Editing a nanobody against a muconolactone isomerase domain-containing protein

The target is a muconolactone isomerase domain-containing protein from unclassified Ignavibacteria.

Target sequence: MDMKEFMATISLPEVISEEYIERIPAQKEYIGKLVSQKKITSYALSSDKTKLWRTFSVNSKEEIRELLLEFPLYLCMDIEIDGLLFHENTKLLFPQLFFN

Starting nanobody, numbered sequentially along its chain: QVQLVESGGGVVQPGRSLRLSCAASGSLSNVRIMGWYRQAPGKQRELVASIRLSTGATNYADSVKGRFTISRDNSKNTMYLQMNSLKPEDTAVYYCYALAAYFDENGKLQKYDYWGQGTQVTVSS

Backbone model:
């Protein structure tokens, strides 16, 4: 299967609403599903908790768009998608740490 | 782009029912949420009920839960609000609302709000 990789850069709200809090359990469940399906492959959260980066491995740009629009919290987010040439987890690729 | 036309407002006595309709037209493929907001004199506009079109999931303000029901016609672009057991505090202008959301060619999420012109609901004895 010819998978494509993407970065979603997500800006989170600074002011946390009751609607945001109510949707957190559904968001966590949905994210867990995508991780189990190996569609989300990594993530990072900024120290001030306002910015979240998630990498995706999916079949097409259309697929990541559809997945993001089903996030319970997408209405509270600003999201930008970038295609990735590559994404590496250095814990899994020890020899490549010294060359790239 | 998206046009929303409400109907069904009026003057009724407490305890009675009204049914509001919202006909949506235009470019509807990116509409993700539809709903109803209301604004009473001197107050801010508040959410009454909404429905997420992809799943049918609904959300209601606590003040109307159990009395109001949002629905839509599967074959048409029409949304309804059934308002039962109306109270004087339900008096307001009711607005149909739609949210469109899509990713543009640069990969950025775009969100657009659309509002109807409003229909008056007055509950008084």
């Amino acid at each position: 299967m010819d998978m494509k990789e993407f970065m979603a850069t997500i800006s989170l709200p600074e002011v946390i609403s009751e609607e945001y809090i109510e949707r957190i359990p559904a968001q966590k469940e949905y994210i867990g599903k995508l991780v189990s399906q190996k569609k989300i492959t990594s993530y990072a959260l900024s120290s001030d908790k306002t910015k979240l980066w998630r990498t995706f491995s999916v079949n097409s740009k259309e697929e990541i768009r559809e997945l993001l629009l089903e996030f319970p919290l997408y209405l509270c987010m600003d999201i930008e998608i970038d295609g990735l040439l590559f994404h590496e987890n250095t814990k899994l690729l020890f020899p490549q740490l010294f060359f790239n | 782009q998206v046009q929303l036309v409400e109907s069904g407002g009026g003057v009724v006595q407490p305890g009675r029912s009204l049914r509001l309709s919202c006909a949506a037209s235009g470019s509807l493929s990116n509409v993700r949420i539809m709903g109803w907001y209301r604004q009473a004199p001197g107050k801010q506009r508040e959410l009454v009920a909404s429905i997420r079109l992809s799943t049918g999931a609904t959300n209601y303000a606590d003040s109307v839960k159990g009395r109001f029901t949002i629905s839509r016609d599967n074959s048409k672009n029409t949304m309804y609000l059934q308002m039962n057991s109306l109270k004087p505090e339900d008096t307001a202008v009711y607005y149909c609302y739609a949210l469109a959301a899509y990713f543009d060619e640069n990969g950025k999420l775009q969100k657009y709000d659309y509002w109807g012109q409003g229909t008056q609901v007055t509950v008084s004895s």

All structures and binding outcomes here are computed predictions, and none has been measured.

1. What happens when the binder takes I33L in CDR1 and K111E in CDR3? Result: Predicted affinity decreases sharply. In the parent, the best design so far, both residues rest against target L75, and K111 hydrogen bonds to the target backbone at L75 and M77. Glutamate cannot donate those bonds, but the mutant has no reliable pose, and neither edit can be singled out.

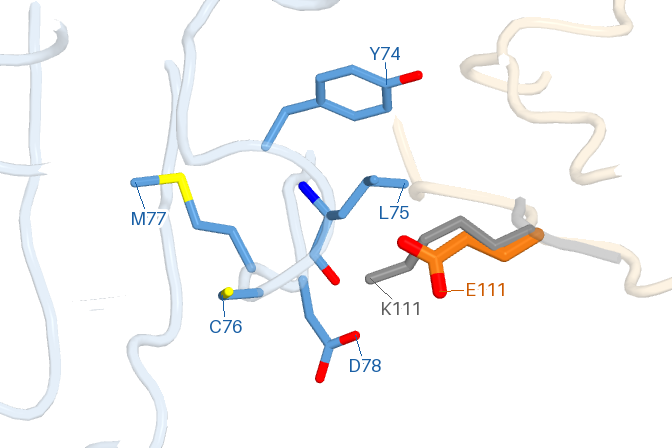
Binder K111E, overlaid on the parent's pose near target Y74 to D78, with the old side chain gray, the new one orange and target residues blue. These views use one predicted model apiece and draw its polar contacts as dashes; the text goes by what most predictions agree on, which may be fewer bonds.

2. How does the binder fare with S54H in CDR2 and L109Y in CDR3? Result: The pair is expected to hurt badly. Binder S54 hydrogen bonds to target E70, while L109 lies against target I79 and pairs with its backbone. Both replacements are bulkier, but the mutant's placement is too uncertain to show whether either crowds the target.

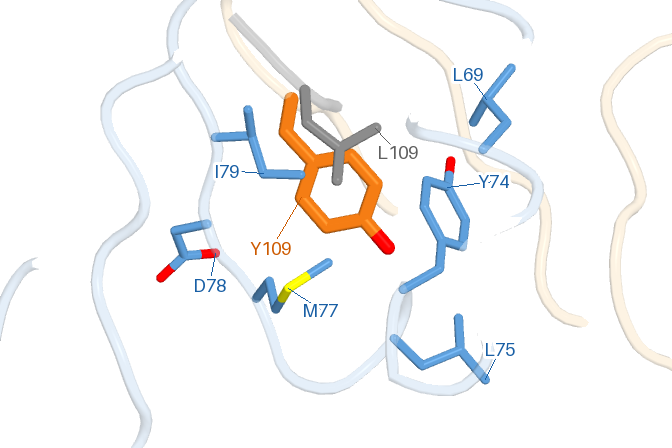
Binder L109Y near target L69, Y74, L75 and I79.

3. What does G107D do in the binder's CDR3? Result: Predicted affinity increases, and this mutant becomes the parent. Glycine offers only a backbone hydrogen bond to target I81. Aspartate keeps it, nestles against target K61 and I81, and forms salt bridges with K61 and R65. Placing an acid beside two basic helix residues probably explains the gain.

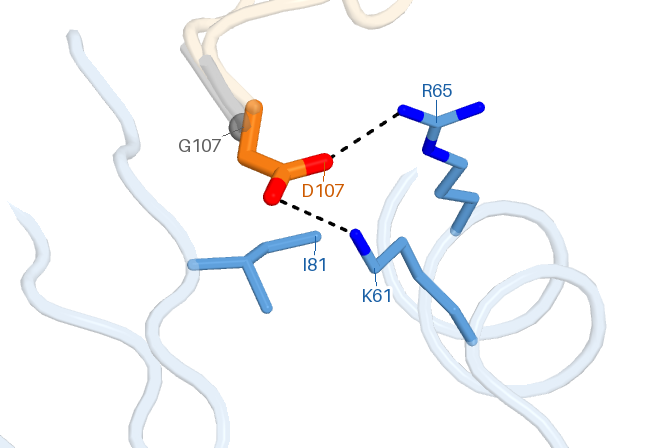
Binder G107D with target K61, R65 and I81.

4. What comes of combining binder S54Y with the CDR3 edits L99I, A101V and F103S? Result: A large drop in affinity is predicted. The parent's F103 sits among target R65, L68, L69, I79 and I81, a largely hydrophobic patch that serine is too small and polar to cover. That is only one possible cause, since four residues change and no dependable pose emerges.

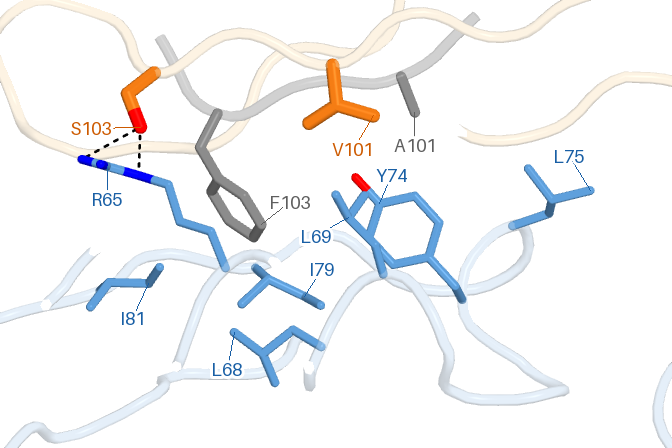
Binder F103S and A101V near target R65, L68, L69, Y74, L75, I79 and I81.

5. How does S54D affect the binder's CDR2? Result: It is expected to hurt. Serine hydrogen bonds to target E70, whereas aspartate makes no lasting target contact. The edit removes a donor and puts a negative charge near a glutamate, which probably keeps the two apart.

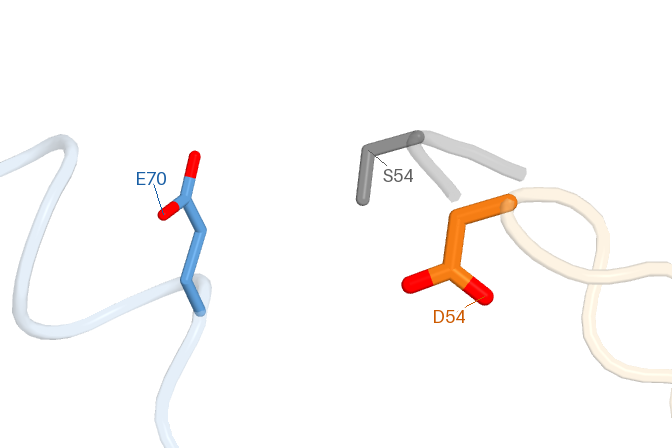
Binder S54D with target E70.

6. What if the binder's CDR1 takes R32E? Result: Predicted affinity falls steeply. Arginine leans on target L75, while glutamate lies against Y74, and the bond from binder S54 to target E70 disappears. With target E66 and E70 in this area, reversing the charge plausibly works against the interface.

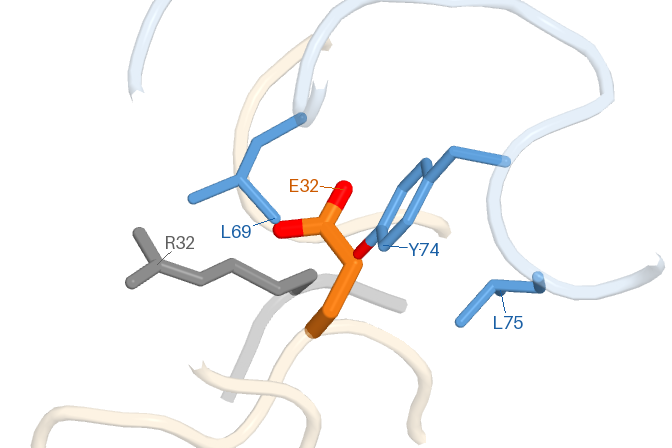
Binder R32E with target L69, Y74 and L75.

7. How do S50L and N59T in the binder's CDR2 combine with K108R and L109N in CDR3? Result: Together they are expected to hurt greatly. Binder positions 50 and 59 have little contact before or after, and R108 rests on target E80 as lysine does. Binder N109 keeps the backbone pairing with target I79 and adds hydrogen bonds to Y74 and the M77 and I79 backbone. These contacts do not explain the loss, though burying an amide in place of leucine may be costly.

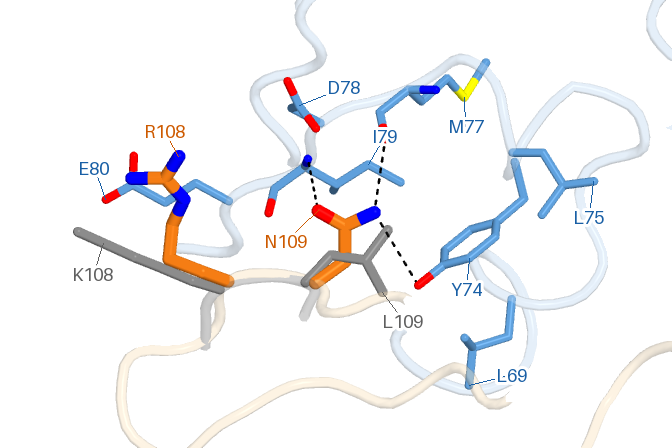
Binder L109N and K108R with target Y74, M77, D78, I79 and E80.

8. What is the effect of A57T in the binder's CDR2? Result: Predicted affinity is essentially unchanged, and the parent stays. Neither alanine nor threonine touches the target consistently, so the added hydroxyl has no evident partner there.

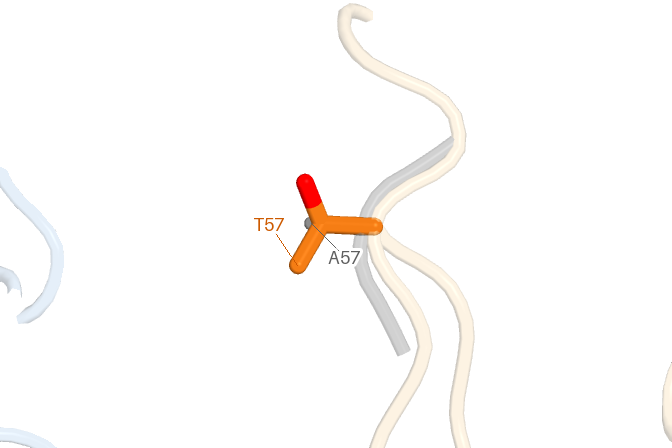
Binder A57T, with no target residue close enough to draw.

9. What follows from F103H in the binder's CDR3? Result: This edit is expected to hurt severely, and it leaves no trustworthy pose. Phenylalanine fits against target L68, L69, I79, I81 and R65. Histidine is also a ring, but smaller and more polar, suggesting that this site needs a hydrophobic side chain.

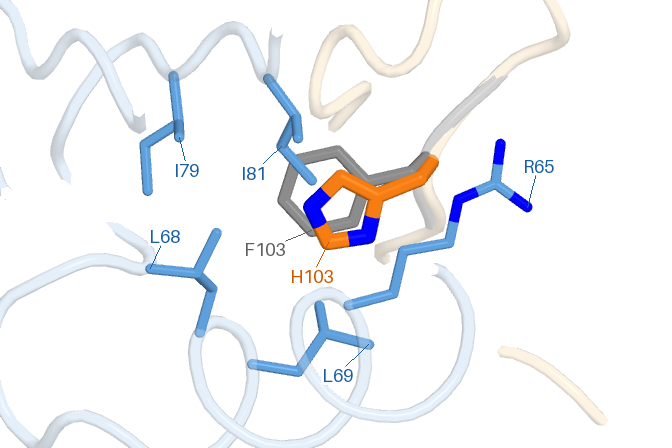
Binder F103H, overlaid on the parent's pose beside target R65, L68, L69, I79 and I81.

10. How does the binder respond to K111M in CDR3? Result: Predicted affinity decreases greatly. In this parent, lysine hydrogen bonds to the backbone of target M77 and forms a salt bridge with D78. Methionine lies against target Y74 and L75 but supplies neither polar interaction, so the charged tip seems to matter more than chain length.

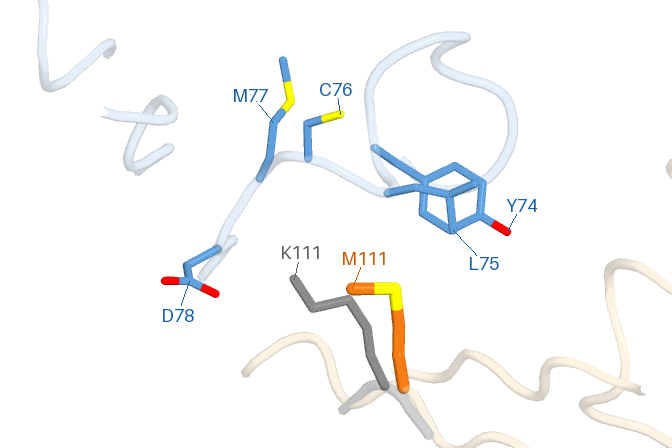
Binder K111M with target Y74, L75, M77 and D78.

11. What happens with binder edits R32N, A57V, L99T and K108R, spread across the three CDRs? Result: The set is expected to hurt considerably. Binder position 32 moves from target L75 to Y74, V57 stays clear of the target, and T99 keeps leucine's contact with L75. Binder R108 gains a salt bridge to target E80. Losing the charge at 32 may outweigh that gain, but this mutant cannot separate the effects.

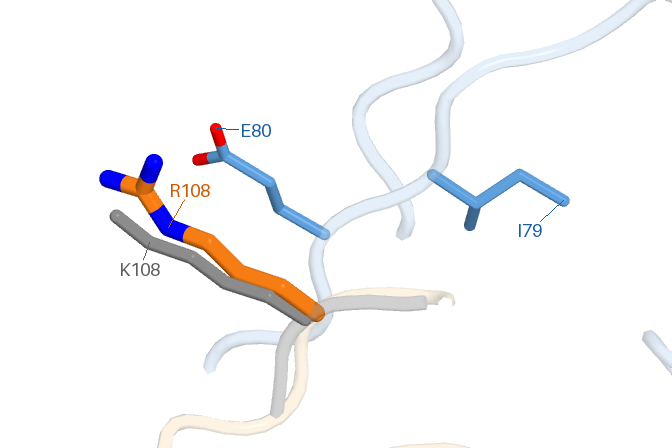
Binder K108R with target I79 and E80.

12. What does R32M do in the binder's CDR1? Result: Predicted affinity drops a long way. Methionine settles against target L69, whereas arginine lies on L75. Acidic, polar and hydrophobic replacements have now all appeared in poorer mutants, which suggests that arginine's charge is useful, although the packing changes alone do not establish why.

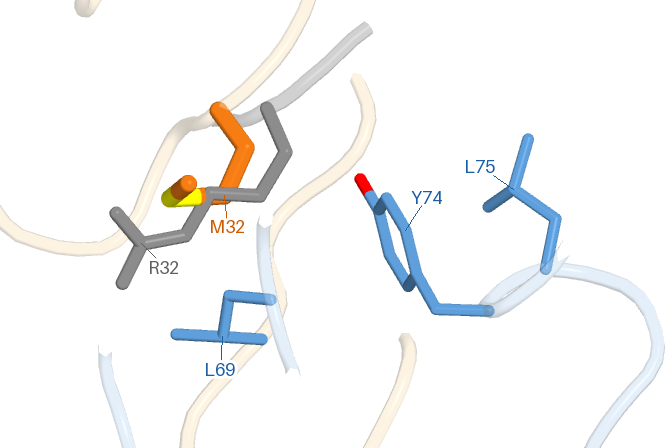
Binder R32M with target L69, Y74 and L75.

13. How does R52H play out in the binder's CDR2? Result: It is expected to hurt heavily. Arginine hydrogen bonds to the target backbone at L69 and F71, while histidine only grazes Y74. The bond from binder S54 to target E70 also goes. Histidine probably lacks the reach and multiple donors needed to hold this stretch of backbone.

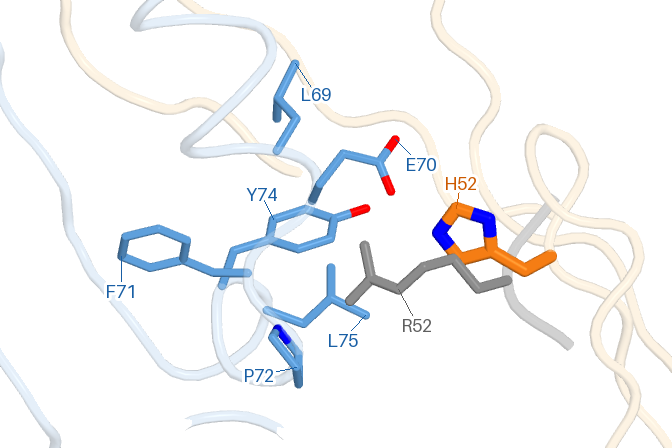
Binder R52H with target L69, E70, F71, P72 and Y74.

14. What do D107Q and L109N do together in the binder's CDR3? Result: Predicted affinity decreases markedly. Binder Q107 still touches target K61 and I81, but a hydrogen bond to R65 replaces the salt bridges to K61 and R65. Binder N109 again adds bonds to the target backbone at M77 and I79. Backbone pairing survives at both positions, so the lost charge, the lost leucine or both may be responsible.

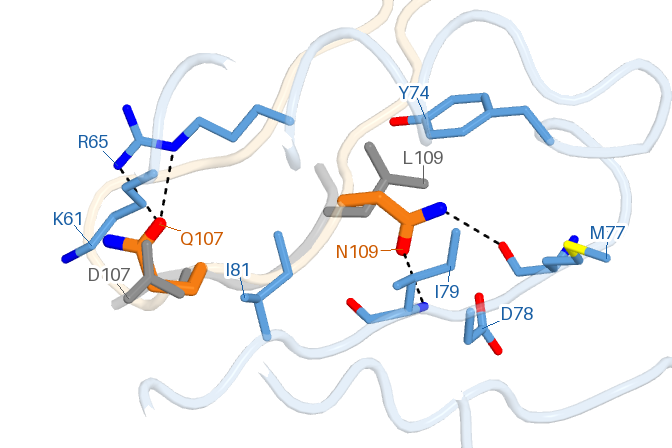
Binder D107Q and L109N with target K61, R65, Y74, M77, I79 and I81.

15. What if the binder takes N59E in CDR2 and L99N in CDR3? Result: The pair is expected to help, and both edits pass into the parent. Binder N59 only brushes the target, whereas E59 forms a salt bridge with R23. Binder N99 keeps leucine's contact with target L75 and adds packing and a hydrogen bond with Y74. Binder R32 also gains a salt bridge to target E66. Each new polar group finds a partner, though their separate contributions are unknown.

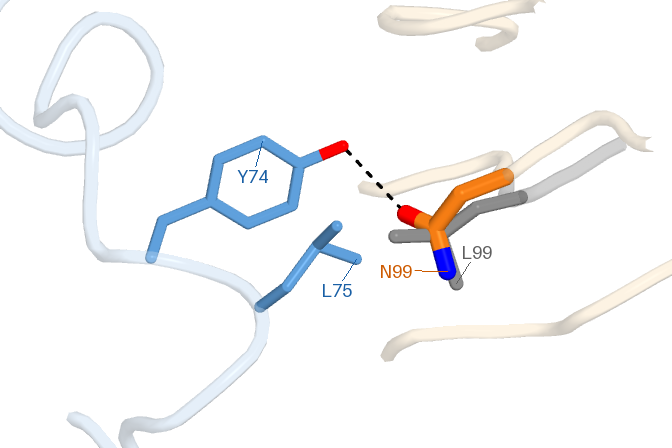
Binder L99N with target Y74 and L75.

16. What does A101V do on its own in the binder's CDR3? Result: Predicted affinity is much lower. Alanine sits against target Y74, and valine touches both Y74 and L69. Binder R32 loses its contact with Y74, though it gains a salt bridge to target E70. The contacts give no clear cause, but a branched side chain may crowd this spot.

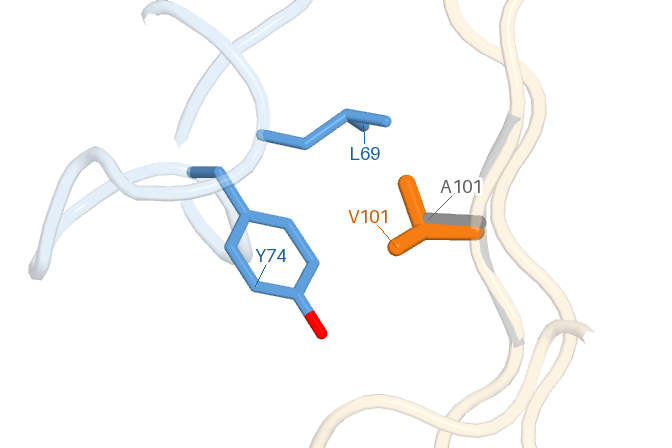
Binder A101V with target L69 and Y74.

17. How does the binder fare with I33F in CDR1, S54R in CDR2, and Y102W and K108R in CDR3? Result: Predicted affinity increases, and all four edits are kept. Binder F33 retains isoleucine's contacts with target Y74 and L75 and also reaches R23. Binder R54 trades serine's hydrogen bond to target E70 for packing there and a salt bridge with E66. Binder R108 adds a salt bridge to target E80, while W102, like tyrosine, only skims L69. Wider packing and better charge matching are plausible reasons, but no edit is isolated, and K108R also appears in two poorer mutants.

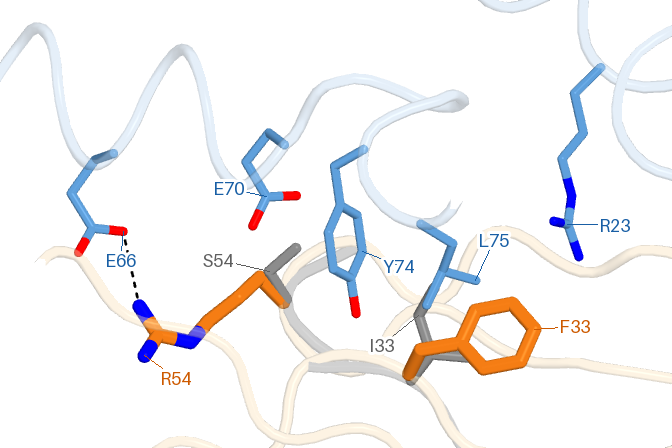
Binder I33F and S54R with target R23, E66, E70, Y74 and L75.

Mutant 17 is the best design overall, with a confidently modelled interface and far higher predicted affinity than the start. It carries I33F, S54R, N59E, L99N, Y102W, G107D and K108R.

Final nanobody: QVQLVESGGGVVQPGRSLRLSCAASGSLSNVRFMGWYRQAPGKQRELVASIRLRTGATEYADSVKGRFTISRDNSKNTMYLQMNSLKPEDTAVYYCYANAAWFDENDRLQKYDYWGQGTQVTVSS

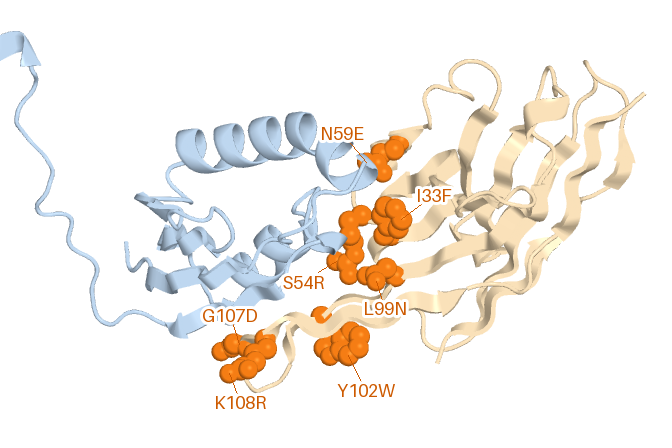
The final complex, with the target pale blue, the binder pale orange and side chains that differ from the start as orange spheres.

What does this target want from a binder? The predictions favor a CDR3 that pairs its backbone with target I79 and I81 and places the hydrophobic ring of binder F103 among target L68, L69, I79 and I81. They favor keeping leucine at binder 109, although it was only changed alongside other residues. Around target Y74 and L75, the best model uses a small alanine at binder 101, a ring at 33 and a hydrogen-bonding amide at 99.

Charge is best matched patch by patch. The models favor an acid at binder 107 for target K61 and R65, and arginine at binder 32 near target E66 and E70. Long, basic donors at binder 52 and 111 hold the target backbone between F71 and M77. Support for binder E59 opposite target R23, R54 opposite E66 and R108 opposite E80 comes only from combined edits.

The predictions argue against replacing binder R32, R52 or K111 with uncharged residues, putting an acid at 32 or 54, making 103 polar, or enlarging 101 to valine. Added contacts alone are a poor guide, since several mutants gain them and still lose predicted affinity.